The starting design is a nanobody modelled against an S1 motif domain-containing protein from Actinomycetes, possibly a single domain of it. A structure prediction model supplies every structure and binding outcome here, and no assay has measured any of them.

Target sequence: MEPQARVRYEVVRCSVYGHAPYGLLIESEDGERGFVDSSYITDNPGEPWPAVGQQLRCVVLCYTGDGRLCAAAIPLYVEMVAAADDPAAAADQWGSLTGRGRQHD

Starting nanobody: QVQLVESGGGLVQAGGSLRLSCAASGSISSINYMGWYRQAPGKQRELVATINTGGITLYADSVKGRFTISRDNAKNTVYLQMNSLKPEDTAVYYCRHYMSYTADDPGYWGQGTQVTVSS

Computed backbone of the complex, before any changes:
């Protein structure tokens, strides 16, 4: 069950293998395929999406019912979660600061 | 390789002001983020304020209305104007620099500058 050992808020290295209307198609360094929803790609509307082939640090949000990894790539979100001793508290703080709340509960 | 040079910390009475500066140099991309975290004794390091190259800012609720972050993109320098300082603002303030989406670059921290607010 190694691909399902990842927990919510874990930081994982991913690569972008495609763009879809709904977001980024990603593959983790362990070969798990998933996506970053368009609302979790950037905190700057004018910033271009990461290019196909680009590597990212992503934060694990959940798995879909069919086993795909769902992750966030927003630079500030990833930064706050990665830097925190308590990742869940950091994610809550990000939601409070941005007015977005937790989006996968 | 990014180097961060901080200045502007010190001792100030409650209600006073300080201005922190942090200059970044080295291999800096055109799209990056700079900001300030702080850590008081016995507490976790917390975000204070951040700003990207496009000028988008975000502040911790505890400092909104009192602190202002700004940057000079030509100098890759970030400033934190801290007004109406309170004893609870006492902490080591760390400059933070990171770049969007860089999996191989976890970002950089300054060495920290002490801010002490006496009451």
């Amino acid at each position: 069950m190694e691909p399902q050992a990842r927990v919510r808020y874990e930081v994982v290295r991913c690569s972008v293998y495609g763009h879809a209307p709904y977001g980024l198609l990603i593959e983790s360094e362990d070969g798990e395929r998933g996506f970053v929803d368009s609302s979790y790609i950037t905190d700057n509307p004018g910033e271009p999406w990461p290019a196909v082939g680009q590597q990212l640090r992503c934060v694990v949000l959940c798995y879909t019912g069919d086993g795909r990894l769902c992750a966030a790539a927003i630079p500030l979100y990833v930064e706050m979660v990665a830097a925190a001793d308590d990742p869940a508290a950091a994610a809550d703080q990000w939601g409070s600061l941005t007015g977005r709340g937790r989006q996968h509960d | 390789q990014v180097q961060l040079v901080e200045s502007g910390g010190g001792l100030v009475q409650a209600g006073g002001s300080l201005r922190l500066s942090c200059a970044a140099s080295g291999s800096i991309s055109s799209i990056n983020y700079m900001g300030w975290y702080r850590q008081a004794p016995g507490k976790q390091r917390e975000l204070v304020a951040t700003i990207n190259t496009g000028g988008i800012t975000l502040y911790a609720d505890s400092v909104k209305g009192r602190f202002t972050i700004s940057r000079d993109n030509a100098k890759n320098t970030v400033y934190l104007q801290m007004n109406s300082l309170k004893p609870e603002d006492t902490a080591v303030y760390y400059c933070r620099h990171y770049m969007s989406y860089t999996a191989d670059d976890p970002g950089y921290w300054g060495q920290g500058t002490q801010v002490t607010v006496s009451s």

Residues are numbered sequentially along each chain, not by an antibody scheme. The binder's CDR3 makes most of the contacts. Its Tyr101 lies among target Glu47, Pro50, Leu56, Ala73 and Pro75, while its Arg96 and Asp104 form salt bridges with target Glu79 and Arg13. From CDR1, CDR2 and the framework, binder Tyr33, Leu58 and Leu47 rest on target Pro75, Leu76 and Met80, respectively.

## Variant 1: Y98R

Y98R, in CDR3, is expected to hurt binding. The original tyrosine lies against target Pro75 and Glu79, whereas with arginine the binder cannot be placed reliably. Although arginine could pair with the glutamate, it probably covers the proline less well.

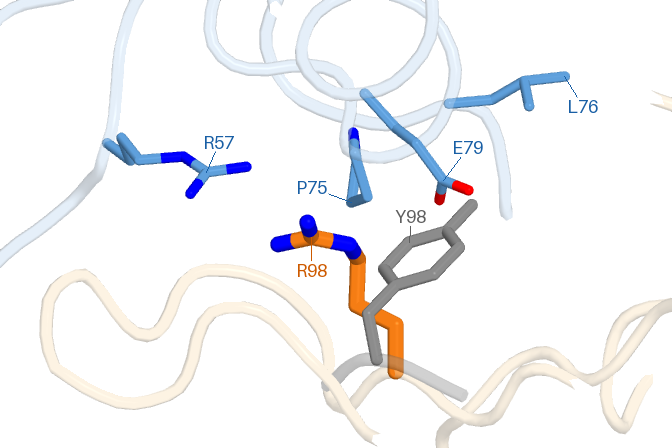
Y98R beside target Pro75, Leu76 and Glu79, with the old side chain gray, the new one orange and target residues blue. Each close-up shows one of several predicted models, with close polar atoms joined by dashes; the text follows the consensus of the predictions, so the two can differ.

## Variant 2: Y98S and Y101S

Predicted affinity falls with Y98S and Y101S. Both CDR3 rings touch target Pro75, and Tyr101 also hydrogen-bonds to the backbone of target Ile41. The serines yield no dependable complex, plausibly because they bury far less surface.

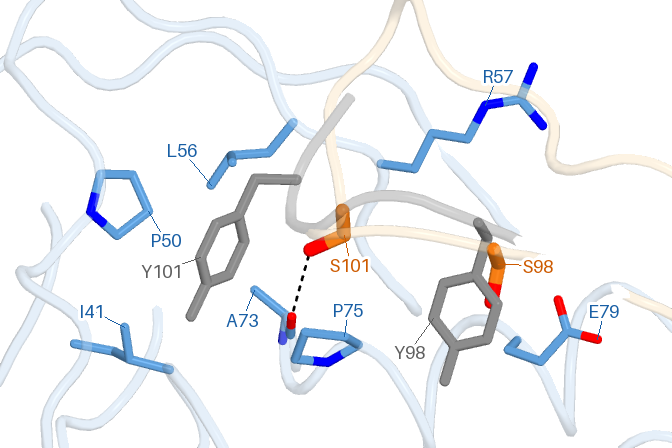
Y98S and Y101S near target Ile41, Pro50, Pro75 and Glu79.

## Variant 3: L58G and Y59G

L58G and Y59G, in CDR2, weaken the modelled interaction. Binder Leu58 covers target Leu76, Leu97 and Thr98, while Tyr59 only grazes that patch. The binder's position becomes uncertain, perhaps through lost hydrophobic contact or a looser backbone.

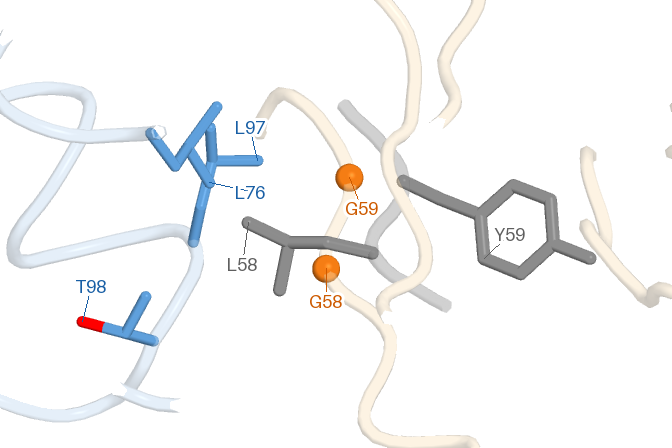
L58G and Y59G opposite target Leu76, Leu97 and Thr98.

## Variant 4: S100I and A103E

Together, S100I and A103E lower predicted affinity. In CDR3, Ser100 hydrogen-bonds to target Glu47, and Ala103 sits against target Gln55 and Leu56. The variant has no well-defined placement. Isoleucine cannot make serine's bond, and glutamate puts a charge near a leucine, so either could be responsible.

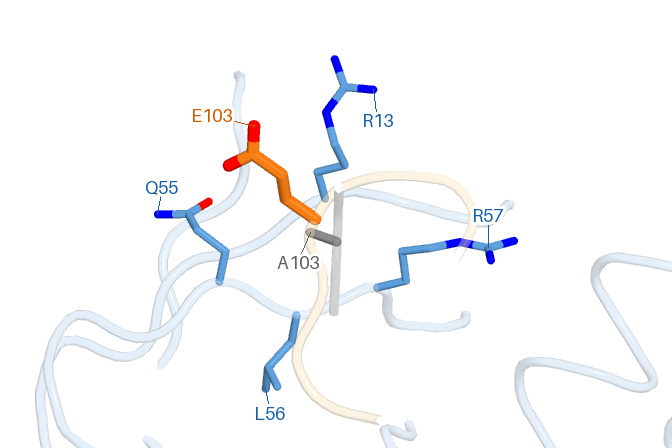
A103E beside target Arg13, Gln55, Leu56 and Arg57.

## Variant 5: Y101R and D104S

The modelled interaction gets weaker with Y101R and D104S. These CDR3 substitutions remove both the ring in the pocket around target Pro50 and the charge paired with target Arg13. No reliable complex emerges, and the two effects cannot be separated.

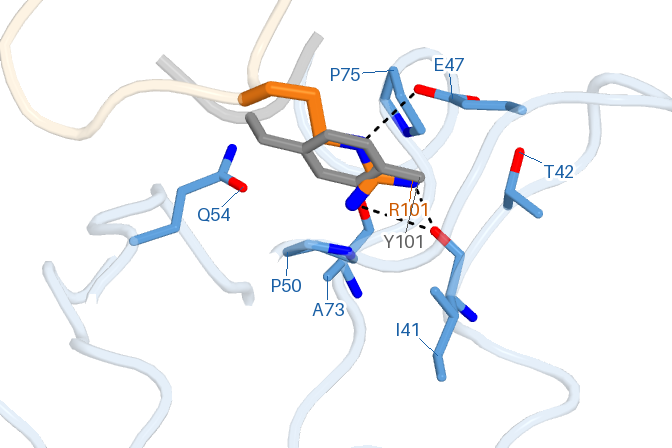
Y101R among target Ile41, Glu47, Pro50 and Pro75.

## Variant 6: I56R and Y98F

I56R and Y98F are expected to help, and this variant becomes the working design. In CDR2, Arg56 only brushes target Asp43 and Asn44, as isoleucine did. In CDR3, Phe98 keeps target Pro75 and Glu79 and adds Leu76, which binder Thr50 releases. The backbones of binder Tyr101 and Thr102 gain hydrogen bonds to target Gln54 and Arg57. The loop may be better seated, but neither substitution can be credited alone.

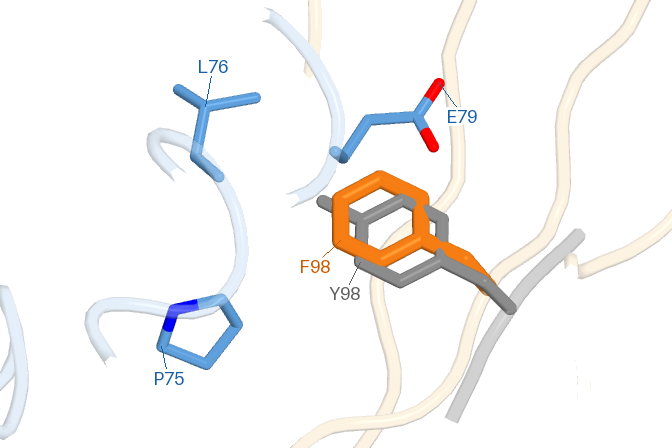
Y98F against target Pro75, Leu76 and Glu79.

## Variant 7: A103L

With A103L, predicted affinity falls. This CDR3 leucine touches target Arg13, Gln55 and Leu56, as alanine does, but the backbone bonds from binder residues 101 and 102 disappear. In this background, the extra bulk may shift the loop.

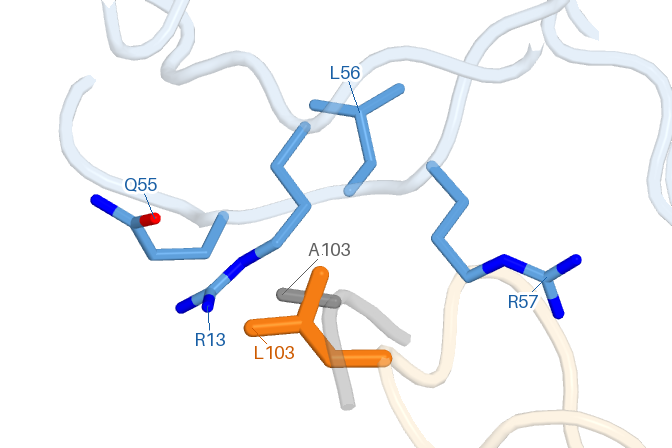
A103L next to target Arg13, Gln55 and Leu56.

## Variant 8: T102Y

T102Y, also in CDR3, is expected to hurt. Threonine's backbone bonds to that of target Arg57, whereas tyrosine merely skims target Gln55. Binder Tyr101 also loses its bond to target Gln54, suggesting that the ring disturbs the loop for little return.

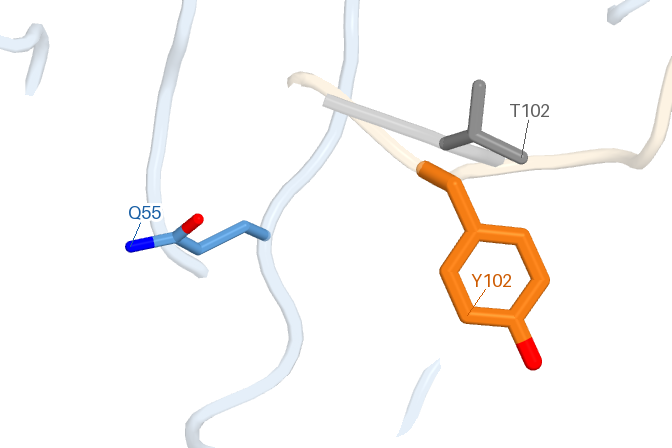
T102Y near target Gln55.

## Variant 9: I31N and Y101R

I31N and Y101R make the modelled interaction weaker. CDR1 residue 31 hardly reaches target Glu47 in either form. Binder Arg101 forms a salt bridge with that glutamate and bonds to the backbones of target Ile41 and Ala73, but gives up hydrophobic contact with Ile41, Leu56 and Ala73. Hydrogen bonds from binder Tyr37 and Thr102 also go. The new polar contacts apparently do not repay these losses.

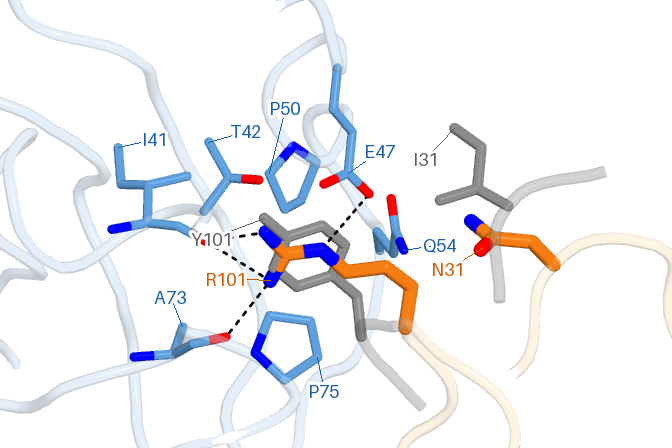
Y101R and I31N, with target Ile41, Glu47, Pro50 and Ala73.

## Variant 10: R56K and F98I

Predicted affinity is essentially unchanged by R56K and F98I, so the working design stays. Binder Lys56 remains peripheral, near target Asp43, and Ile98 meets target Pro75, Leu76 and Glu79 as phenylalanine does. Position 98 thus seems not to require a ring.

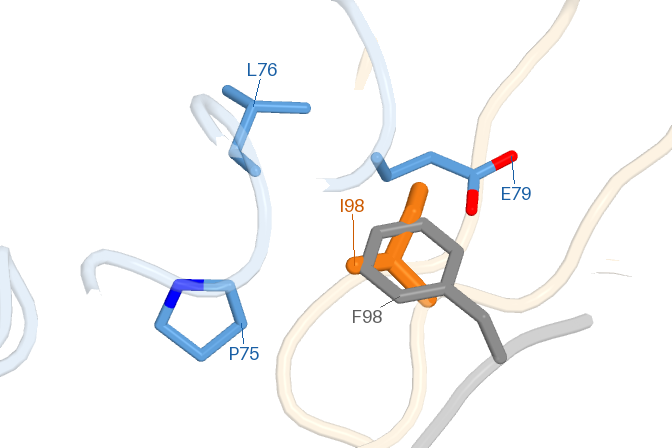
F98I against target Pro75, Leu76 and Glu79.

## Variant 11: Y33K

Y33K, in CDR1, sharply lowers predicted affinity. In the working design, the tyrosine hydrogen-bonds to target Asp43 and leans on Pro75. Lysine leaves the binder's placement unresolved, suggesting that a charge complementary to aspartate cannot replace the ring and its hydroxyl.

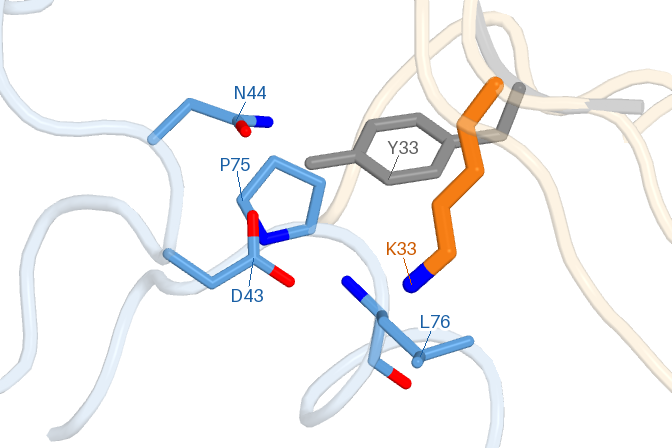
Y33K laid onto the earlier design's pose, near target Asp43, Asn44 and Pro75.

## Variant 12: N52S and F98L

The pair N52S and F98L is expected to hurt. In CDR2, Ser52 hydrogen-bonds to target Asn44, which asparagine scarcely reached. Binder Leu98 keeps target Pro75 and Glu79 but loses Leu76, which binder Thr50 and Leu58 now touch. With gains offsetting that loss, the contacts do not clearly explain the result.

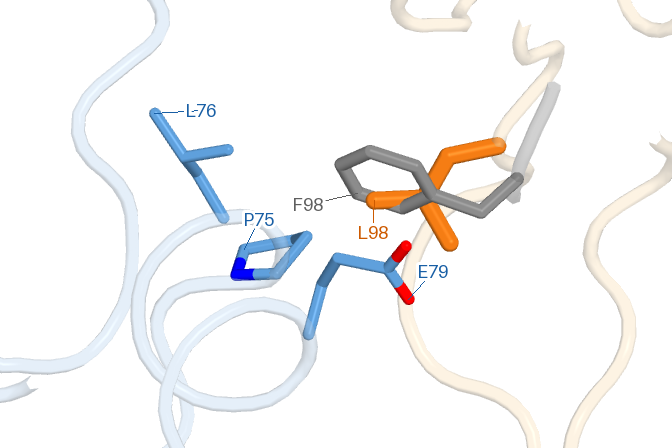
F98L beside target Pro75, Leu76 and Glu79.

## Variant 13: Y101F

Y101F makes the modelled interaction much stronger and is carried forward. Without the hydroxyl, this CDR3 ring loses its bond to the backbone of target Ile41, yet still touches Ile41, Pro50, Leu56, Ala73 and Pro75, and adds Glu47. In this largely nonpolar pocket, stripping water from a hydroxyl may cost more than its hydrogen bond returns.

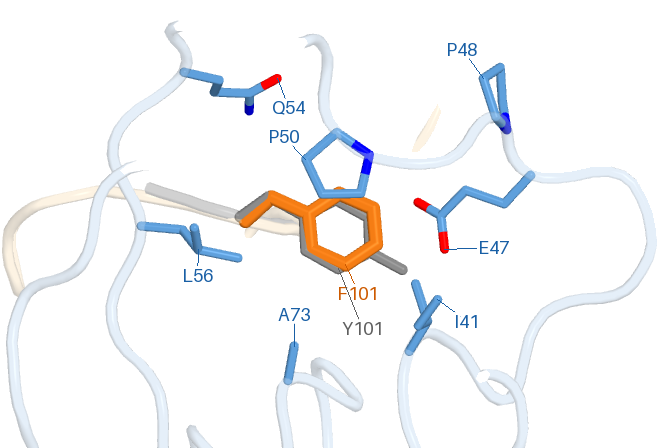
Y101F among target Ile41, Glu47, Pro50, Leu56 and Ala73.

## Variant 14: Y33F and D104W

Predicted affinity drops steeply with Y33F and D104W, and no credible complex results. Binder Phe33 lacks the hydroxyl that bonds to target Asp43, and Trp104 replaces the salt bridge to target Arg13 with uncharged bulk. Either loss could dominate.

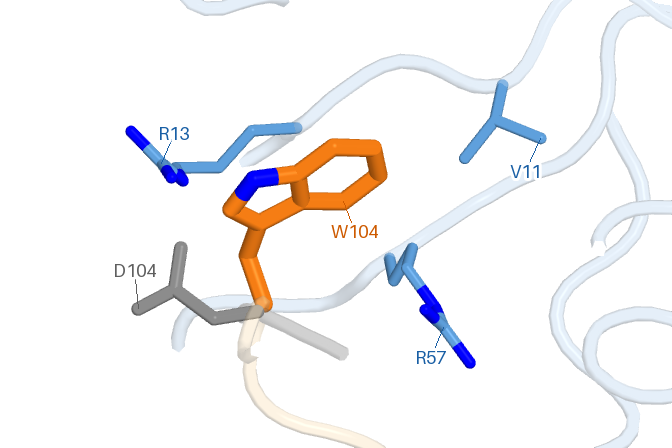
D104W near target Val11, Arg13 and Arg57.

## Variant 15: F98Y and F101Y

Restoring two CDR3 tyrosines with F98Y and F101Y is expected to hurt considerably. Residue 98 keeps its partners. Tyr101 regains the bond to the backbone of target Ile41 but loses contact with Glu47 and its bond to Gln54. Binder Asp105 also loses a salt bridge to target Arg57. The result fits a pocket that prefers a plain ring, although both hydroxyls may contribute.

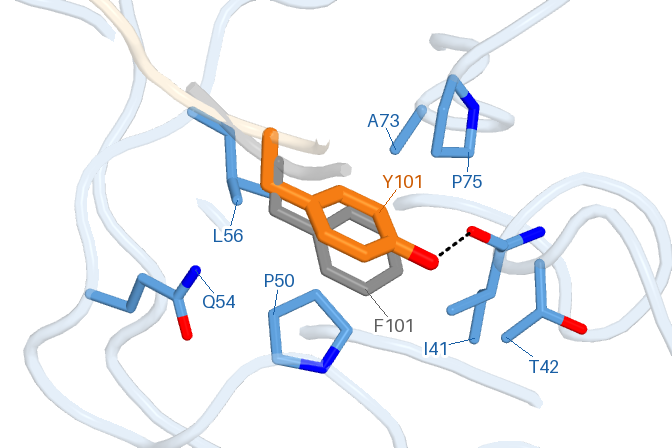
F101Y among target Ile41, Pro50, Leu56 and Pro75.

## Variant 16: Y33M

The modelled interaction gets far weaker with Y33M, and the binder finds no dependable position. In CDR1, methionine offers a hydrophobic surface for target Pro75, but neither tyrosine's flat ring nor a hydrogen-bond donor for target Asp43. As with lysine, a flexible chain seems a poor substitute.

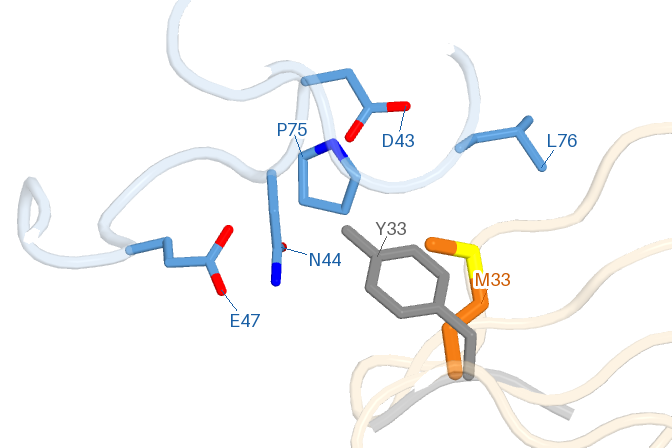
Y33M laid onto the earlier design's pose, near target Asp43, Asn44 and Pro75.

## Variant 17: M99N and A103L

Predicted affinity rises with M99N and A103L, and both CDR3 substitutions join the working design. Residue 99 has no consistent target contact before or after. Leu103 keeps alanine's backbone bond to target Arg13 and contact with Gln55, and adds Leu56. Binder Ile31 now meets target Asn44 and Glu47, and binder Pro106 meets target Ala82, though Tyr37 and Phe101 each lose a hydrogen bond. Since A103L alone was unfavorable earlier, its effect may depend on Asn99 or Phe101, or the gain may come from Asn99 itself.

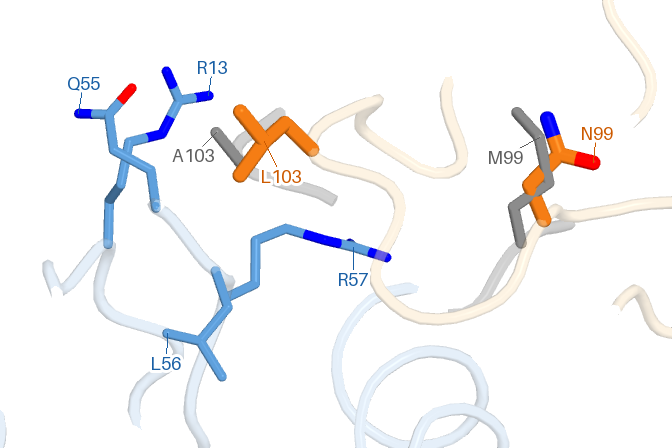
A103L and M99N, with target Arg13, Gln55, Leu56 and Arg57.

## Variant 18: F101Y

On its own, F101Y weakens the modelled interaction. The CDR3 ring again bonds to the backbone of target Ile41 and picks up Leu56, but no longer rests against Ile41, and binder Ile31 leaves target Asn44. This supports the inference that the hydroxyl is a net cost.

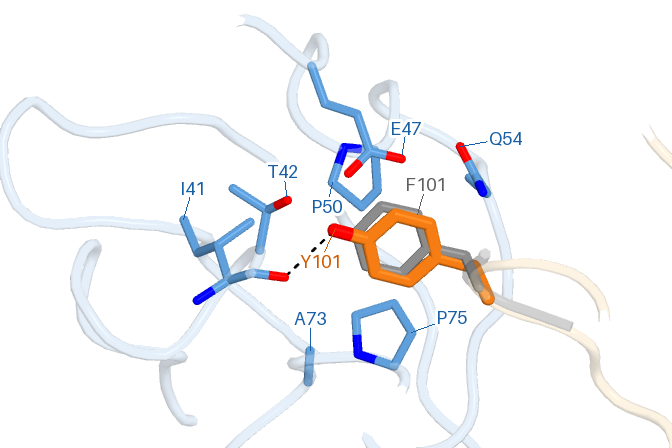
F101Y among target Ile41, Glu47, Pro50 and Pro75.

## Variant 19: L103H and P106L

L103H and P106L bring a large fall in predicted affinity. In CDR3, His103 retains leucine's partners, but Leu106 abandons proline's contacts with target Ala82 and Ala83. Binder Asp104 loses its backbone bond to target Arg57, while Thr102 gains one. Losing a rigid proline may loosen the loop, though histidine could share the blame.

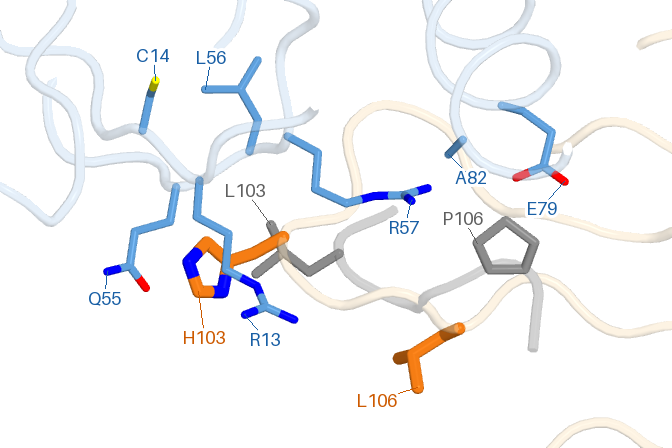
L103H and P106L near target Arg13, Leu56, Glu79 and Ala82.

## What the target wants

The best design is variant 17, carrying I56R, Y98F, M99N, Y101F and A103L. Its interface is modelled with confidence, and its predicted binding is far stronger than that of the starting nanobody.

Final nanobody: QVQLVESGGGLVQAGGSLRLSCAASGSISSINYMGWYRQAPGKQRELVATINTGGRTLYADSVKGRFTISRDNAKNTVYLQMNSLKPEDTAVYYCRHFNSFTLDDPGYWGQGTQVTVSS

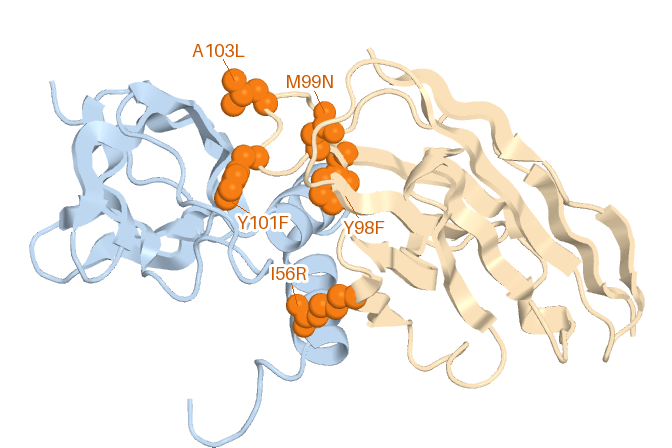
The whole final complex, with the target pale blue, the binder pale orange and side chains that differ from the start as orange spheres.

The predictions favor a binder that surrounds target Pro75 with nonpolar surface. The clearest preferences are phenylalanine at binder position 101, in the pocket formed with target Ile41, Pro50 and Ala73, and tyrosine at position 33, covering the proline while bonding to target Asp43 and Asn44. Position 98 suits a hydrophobe that also reaches target Leu76, such as phenylalanine or apparently isoleucine.

Around this core, the favored design has salt bridges from binder Arg56 and Arg96 to target Asp43 and Glu79, and backbone bonds from binder residues 102 to 104 to target Arg13 and Arg57. Leucine at 103 is favored only in context. Binder Leu58, Ser100, Asp104 and Pro106 seem worth keeping, although each was changed only alongside another residue.

The predictions argue against replacing binder Tyr33 with a flexible chain, placing arginine at 98 or tyrosine at 102, and trading nonpolar contact at 101 for extra polar bonds.